Q: A tyrosine on an exposed strand marks this site on the PRC barrel domain-containing ribosome maturation factor RimM from Candidatus Cloacimonadota.

The target is: MKHPPLIGIGKLGRQNADGFHPVMIKPEYRSVFSELEDLYLIFNSDRVFYVTISERMRKDNKTWIKLKEDGVSEEQFLHKDVVIAIDETAIETEETSLNYLIGYQVIFAGEELGIVEDFFFNGAQDVLQIVDSKGTEYLVPFVDYYIDTVIDNLRCVILQNALDLVALYKVEAKKK

The starting 76-residue minibinder is: MSDISIRLVRENGRLRLALRIEDFPPIFYFNPAPGSNSDDASPDELLDYFEKSLRRFFADSEEQFREAMRQVRRLL

Here is the predicted structure of the unmutated complex.
């Protein structure tokens, strides 16, 4: 392929009165997105705009961007969805950052287990450090076996298959 | 070297640079900043904007960048 191989990283919302668009960025691309200066807007298979971010802000738990170029909102009105994309070859091959999960509520078996405090790589996989209101620490590998769903709108992580893991850490906490 | 085809188009009163590579979809559009409308902008202002954008777009190929700029200069 002789042009940039594009990968969709999110969607562009409708422009507000101040010229800002809310963005919905896939969790694995949030770190990359935070450093972007330019991006692609895909309106359909034949029509892509190359645009520049002029301003960024966080408001109402959303990320908003203002674009340097005119005419984006007019074009957006003509299309159902606008995909935000980047050049796939510009993505480093480093591991996905889980920094965006810090502060998320963790739910297991229908109840709040705690809050994501941090994460780390243990040599084989990423691990979430979860802390409850009593200070009990739960270390849960960030893999499909233990992670049922990540719900960004609710800022929560739903665990699965973690009964023995949670019980282990509760026993360890009582011994202290 | 990939064949680059660049045209200037006016859509809804806005000047856009339309770029296609080897007749494959998609068409990439470059939109000058506000106040750089072709009616009010000098050729030098438009060239400066397109050069900056095309240099980033063709960051991996100086040859493609130079060909793109050659075509843009002919159109302006």
């Amino acid at each position: 392929m002789k042009h940039p191989p594009l990968i969709g990283i999110g969607k562009l919302g409708r422009q507000n009165a101040d010229g800002f668009h809310p963005v919905m960025i896939k969790p694995e691309y949030r770190s990359v997105f935070s450093e972007l200066e330019d991006l692609y807007l895909i309106f359909n298979s034949d029509r892509v705009f190359y645009v520049t971010i002029s301003e960024r802000m966080r408001k109402d738990n959303k990320t908003w961007i203002k674009l340097k170029e005119d005419g984006v909102s007019e074009e957006q009105f003509l299309h159902k969805d606008v995909v935000i994309a980047i050049d796939e070859t510009a993505i480093e091959t480093e591991e996905t950052s889980l920094n965006y999960l810090i502060g998320y509520q963790v739910i297991f078996a229908g109840e709040e287990l705690g809050i994501v405090e941090d994460f780390f790589f243990n040599g084989a996989q990423d691990v979430l450090q979860i802390v409850d209101s009593k200070g009990t620490e739960y270390l849960v590998p960030f893999v499909d076996y233990y992670i049922d769903t990540v719900i960004d709108n609710l800022r929560c992580v739903i665990l699965q298959n973690a009964l023995d893991l949670v019980a282990l850490y509760k026993v360890e906490a009582k011994k202290k | 070297m990939s064949d680059i085809s660049i045209r200037l188009v006016r859509e809804n009163g806005r000047l856009r640079l339309a770029l296609r590579i080897e007749d494959f979809p998609p068409i990439f559009y470059f939109n000058p900043a506000p106040g750089s409308n072709s009616d009010d902008a000098s050729p030098d202002e438009l060239l400066d904007y397109f050069e900056k954008s095309l240099r980033r777009f063709f960051a991996d190929s100086e040859e493609q960048f130079r060909e793109a700029m050659r075509q843009v200069r002919r159109l302006l």

How do they meet?

A: That tyrosine, target Tyr50, touches binder Phe30, Ser53 and Phe57. Binder Ile27 and Tyr29 form backbone hydrogen bonds along target Asp46, Val48 and Tyr50, with charged residues around the rim. All structures and binding effects here are predictions, not laboratory measurements.

Q: Do glutamate in place of binder Ile27 and serine in place of Arg56 reduce affinity?

A: Yes, predicted affinity falls sharply, and no reliable complex emerges. Serine cannot keep Arg56's salt bridge to target Asp38, and glutamate may repel target Asp46. The starting design remains the current lead, the base for each variant until one beats it.

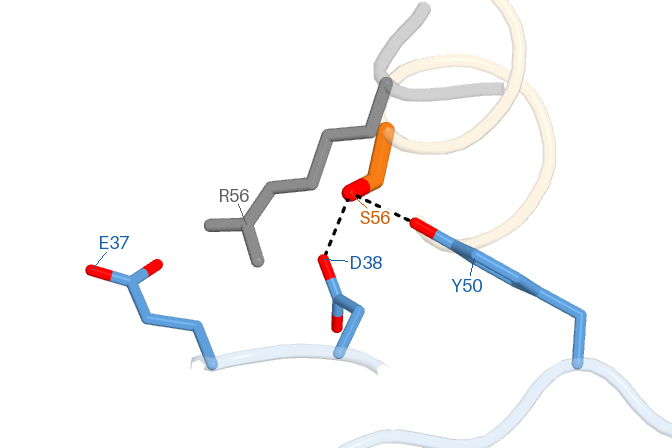
Serine (orange) in place of Arg56 (gray), with target Glu37, Asp38 and Tyr50 in blue. Each close-up shows one of several predicted models, with close polar atoms joined by dashes; the text counts only contacts that most of the models share.

Q: Will a variant with phenylalanine in place of Ile27 and tryptophan in place of Phe57 bind worse?

A: Yes, far worse in the prediction, with its placement uncertain. Phe57 nestles against target Pro4, Tyr40 and Tyr50, and Ile27 sits in the pairing strand, so extra bulk may disturb either spot.

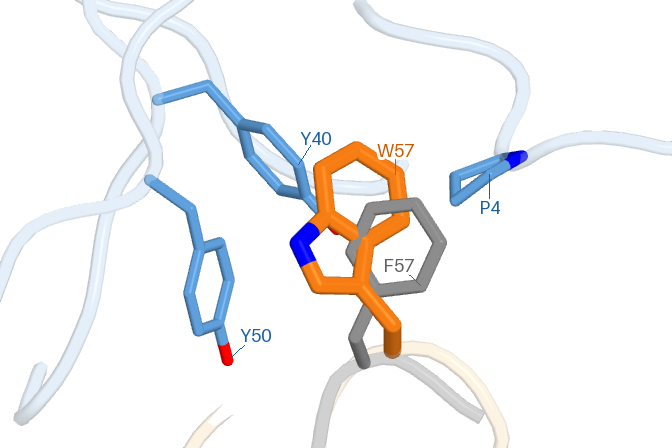
Tryptophan in place of Phe57, with target Pro4, Tyr40 and Tyr50.

Q: What's the likely effect of histidine in place of Arg14, glycine in place of Asn31 and arginine in place of Asp60?

A: Likely a gain in binding, making this the current lead. His14 still touches target Asp70 and Gly71, without arginine's salt bridges. Gly31 gives up packing against target Phe49, while binder Pro32 takes over from Pro34 against target Glu69 and Asp70. Arg60 removes a negative charge near target Asp87 and hydrogen bonds to target Thr89. That relief plausibly helps, though no mutation is isolated.

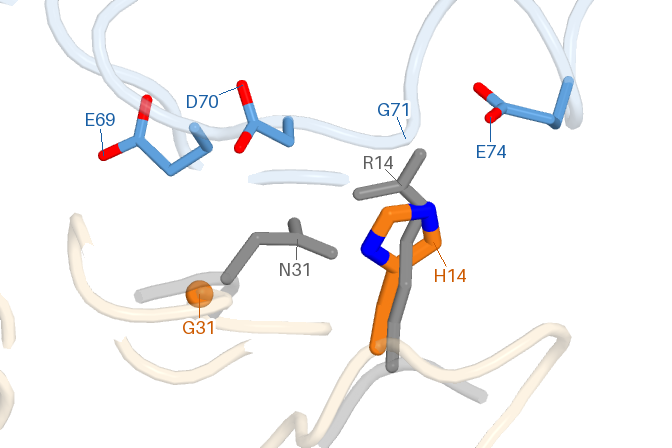
Histidine and glycine in place of Arg14 and Asn31, with target Glu69, Asp70, Gly71 and Glu74.

Q: Is binding worse or better with arginine in place of His14, alanine in place of Gly31 and aspartate in place of Arg60?

A: Much worse, as modelled. Arg14 bridges to target Glu74 and Ala31 meets target Glu69, but binder Pro32 loses its contacts and the bond to target Thr89 disappears. These loop losses may outweigh the restored bridge.

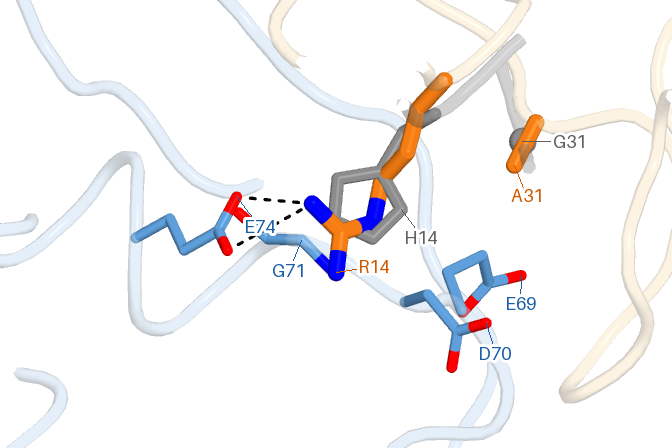
Arginine and alanine in place of His14 and Gly31, with target Glu69, Asp70, Gly71 and Glu74.

Q: With valine in place of Ile27, tyrosine in place of Phe30 and arginine in place of Tyr49, would the binder lose grip?

A: Yes, its predicted grip would loosen greatly, leaving no clear docking. Tyr49's hydrogen bond from the first helix to target Glu69 may be missed, or the strand mutations may upset packing around target Tyr50.

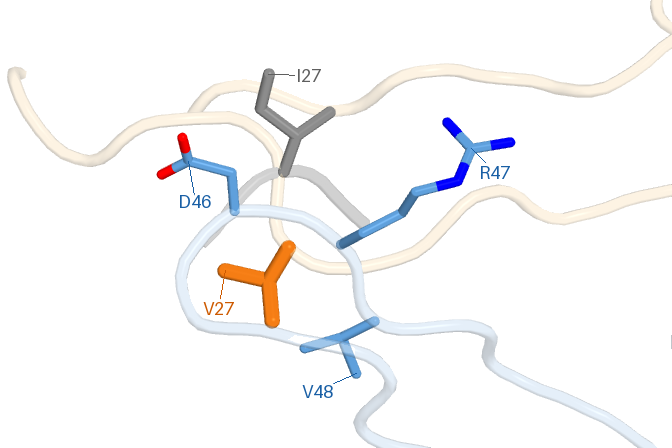
Valine in place of Ile27, with target Asp46, Arg47 and Val48.

Q: Do isoleucine in place of Arg60 and tyrosine in place of Glu63 reduce affinity?

A: Yes, computed affinity drops steeply, and the arrangement is unresolved. Isoleucine's side chain cannot hydrogen bond to target Thr89, a possible cause. Glu63 has no stable contact in the current lead.

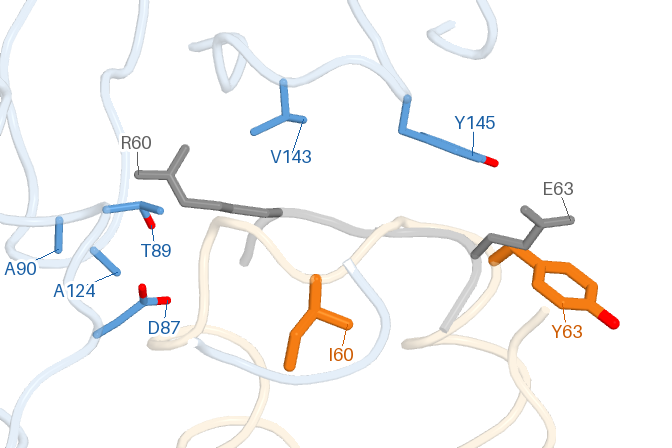
Isoleucine and tyrosine in place of Arg60 and Glu63, with target Asp87, Thr89 and Ala90.

Q: Will lysine in place of Ser2, tryptophan in place of Phe30 and methionine in place of Glu62 make binding worse?

A: Yes, far worse by prediction, with no dependable fit. Ser2 only grazes target Lys2, though lysine could repel it, and Glu62 has no regular partner. Tryptophan may be too large beside target Tyr50.

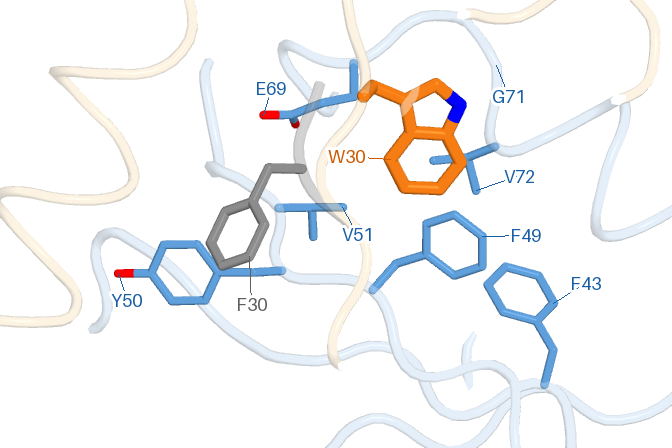
Tryptophan in place of Phe30, with target Phe49, Tyr50 and Val51.

Q: What's the likely effect of glutamate in place of Phe28 and alanine in place of Tyr29?

A: Likely a large loss, with no convincing complex. Phe28 covers target Tyr40 and Val48, while Tyr29 lies against target Arg47 and Phe49. Removing both rings probably strips the interface's centre.

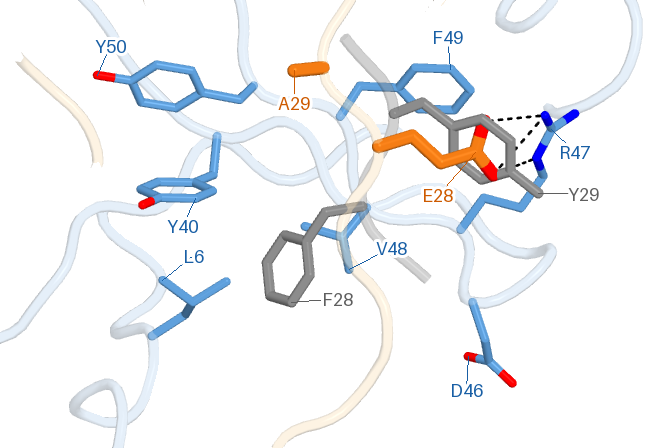
Glutamate and alanine in place of Phe28 and Tyr29, with target Tyr40, Arg47, Val48 and Phe49.

Q: Is binding worse or better with methionine in place of Arg56 and isoleucine in place of Phe57?

A: Predicted binding is far worse, and the binder's position is doubtful. Methionine lacks the charge that pairs with target Asp38, and branched isoleucine may fit target Tyr40 and Tyr50 less well than a flat ring.

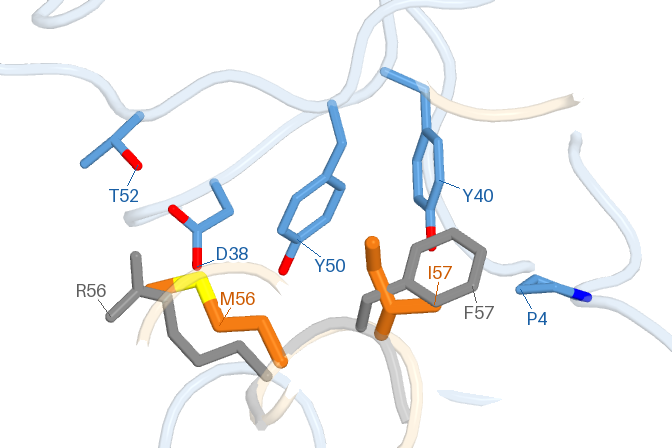
Methionine and isoleucine in place of Arg56 and Phe57, with target Asp38, Tyr40 and Tyr50.

Q: With arginine in place of Ile27, glutamate in place of Tyr29 and phenylalanine in place of Arg56, would the variant lose grip?

A: Yes, its modelled grip would slacken severely, with no settled orientation. Both Tyr29's ring against target Phe49 and Arg56's charge beside target Asp38 are gone, and either could matter.

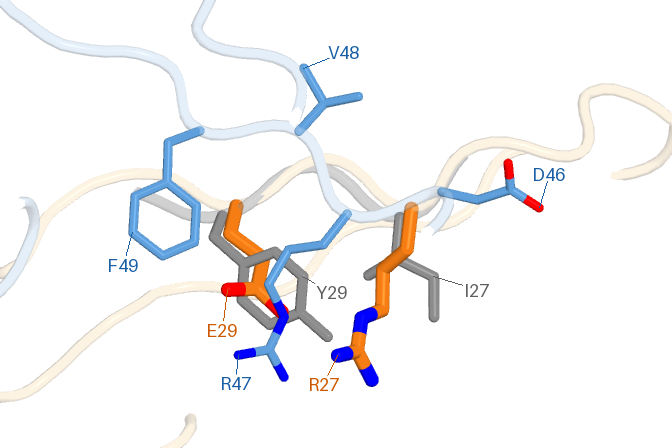
Arginine and glutamate in place of Ile27 and Tyr29, with target Asp46, Arg47, Val48 and Phe49.

Q: Do asparagine in place of Pro32, phenylalanine in place of Ala59 and tyrosine in place of Arg66 reduce affinity?

A: Yes, expected affinity falls a long way. Asn32 loses proline's contacts with target Glu69 and Asp70, and neither new ring finds a lasting partner. The binder shifts: its Phe24 replaces Phe57 against target Pro4, its Phe58 meets target Asp87, and its Ile21 leaves target Lys2 and His3. Proline's rigidity may help hold the loop.

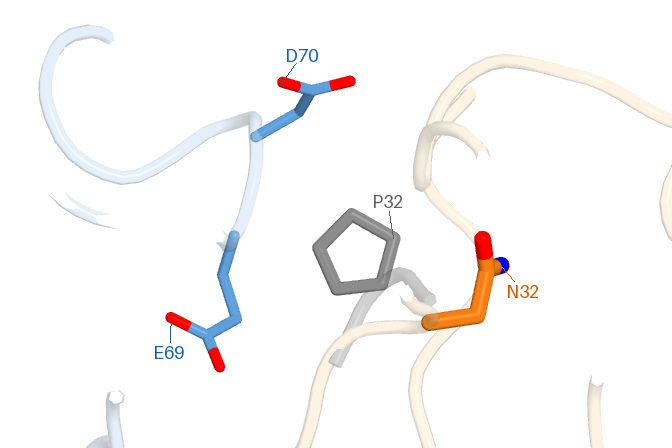
Asparagine in place of Pro32, with target Glu69 and Asp70.

Q: Will a variant with leucine in place of Ile27, glutamate in place of Phe28 and leucine in place of Tyr29 bind worse?

A: Yes, much worse as computed, without a trustworthy placement. Glutamate would bring charge against target Tyr40 and Val48, which is probably costly, and leucine lacks Tyr29's hydroxyl for bonding to target Arg47.

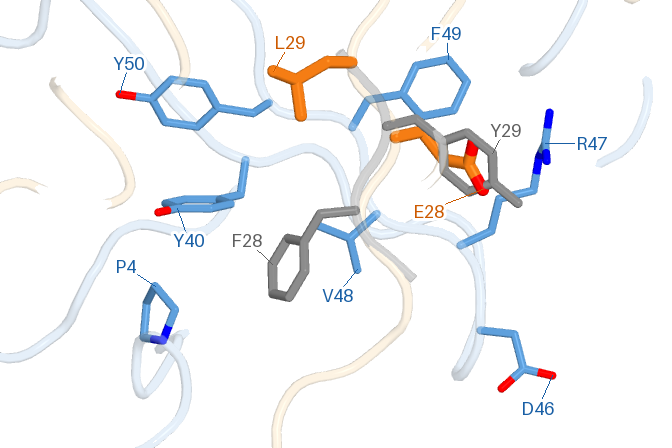
Glutamate and leucine in place of Phe28 and Tyr29, with target Tyr40, Arg47, Val48 and Phe49.

Q: What's the likely effect of arginine in place of Glu11 and methionine in place of Arg60?

A: Likely a heavy loss, with the complex poorly defined. Glu11, on the first strand, forms a salt bridge with target Arg47, so reversing its charge may cause repulsion. Arg60's bond to target Thr89 is also forfeited.

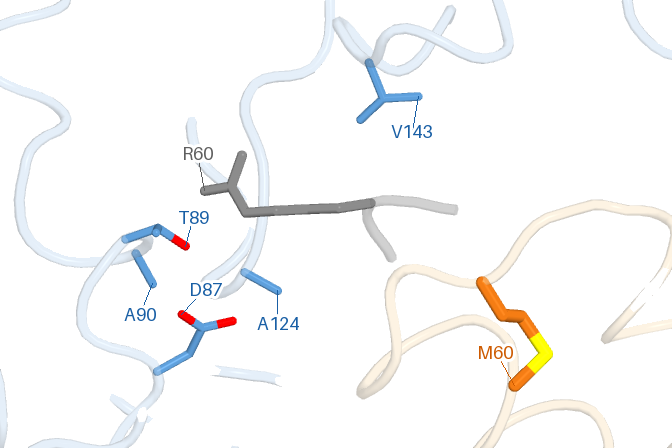
Methionine in place of Arg60, with target Asp87, Thr89 and Ala90.

Q: Is binding worse or better with glutamine in place of His14, tryptophan in place of Phe30 and aspartate in place of Glu63?

A: Far worse in the prediction, which cannot seat the binder reliably. Crowding near target Tyr50 is again a suspect, though losing histidine against target Asp70 and Gly71 could contribute.

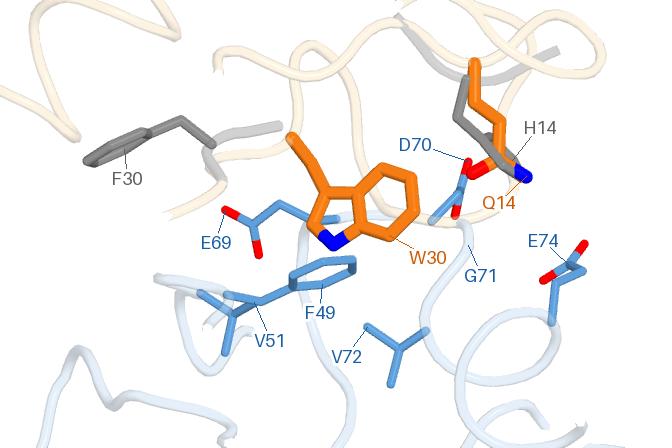
Glutamine and tryptophan in place of His14 and Phe30, with target Phe49, Asp70 and Gly71.

Q: With tryptophan in place of Phe57 and leucine in place of Glu63, would the binder lose grip?

A: Yes, its expected grip would weaken greatly, and its docking becomes unclear. Since Glu63 has no consistent contact to lose, suspicion falls on fitting a larger ring among target Pro4, Tyr40 and Tyr50.

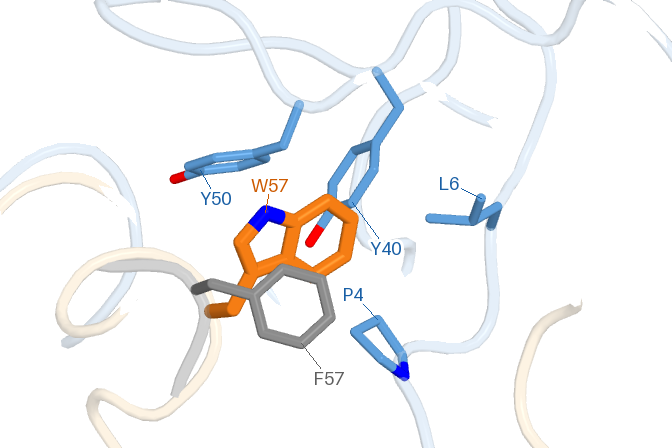
Tryptophan in place of Phe57, with target Pro4, Leu6, Tyr40 and Tyr50.

Q: Do valine in place of Phe57, lysine in place of Glu62 and isoleucine in place of Gln64 reduce affinity?

A: Yes, predicted affinity plunges, leaving no credible arrangement. Valine may underfill Phe57's space by the target tyrosines. On the second helix, Glu62 lacks a steady partner and Gln64 only brushes target Lys2, so contacts say little about those mutations.

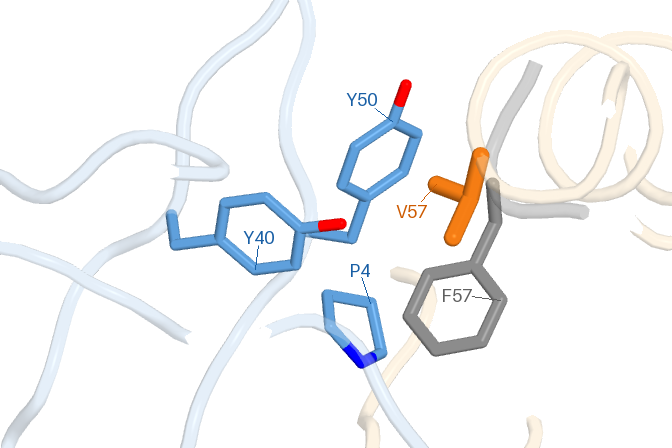
Valine in place of Phe57, with target Pro4, Tyr40 and Tyr50.

Q: What's the likely effect of glycine in place of Asp23 and arginine in place of Ala59?

A: Likely a gain, and this variant becomes the current lead. Neither original loop residue holds the target, nor does Gly23, but Arg59 forms a salt bridge with target Asp87. Binder Gln64 also gains a hydrogen bond to the backbone of target Lys2. The bridge is a plausible cause, though glycine may contribute.

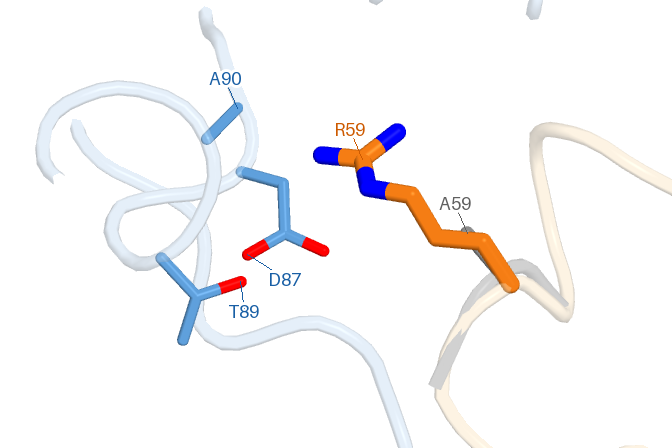
Arginine in place of Ala59, with target Asp87, Thr89 and Ala90.

Q: Which design is best overall?

A: That one, predicted to bind far better than the start. It carries His14, Gly23, Gly31, Arg59 and Arg60.

Its sequence is: MSDISIRLVRENGHLRLALRIEGFPPIFYFGPAPGSNSDDASPDELLDYFEKSLRRFFRRSEEQFREAMRQVRRLL

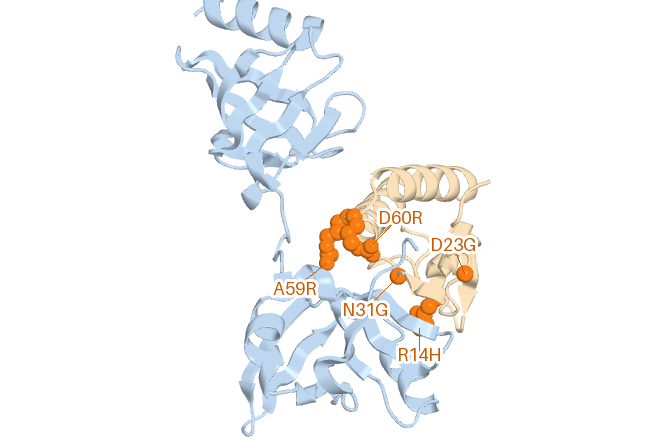
The final complex, with the target pale blue, the binder pale orange and side chains that differ from the start as orange spheres.

Q: What does this target want from a binder?

A: The predictions favor a strand whose positions 27 and 29 pair with the target backbone from Asp46 to Tyr50. Around it, binder Phe28, Tyr29, Phe30 and Phe57 cover target Pro4, Tyr40, Val48, Phe49 and Tyr50.

At the rim, they favor complementary partners: binder Glu11 for target Arg47, binder Tyr49 for target Glu69, binder Arg56 for target Glu37 and Asp38, and binder Arg59 and Arg60 for target Asp87. Binder His14 and Pro32 rest against target Asp70.

They disfavor resizing the binder's phenylalanines at 30 and 57, putting acids at 27 to 29 or 60, and removing Pro32 or the arginines at 56 and 60. Because every variant combines mutations, each of these preferences remains an inference.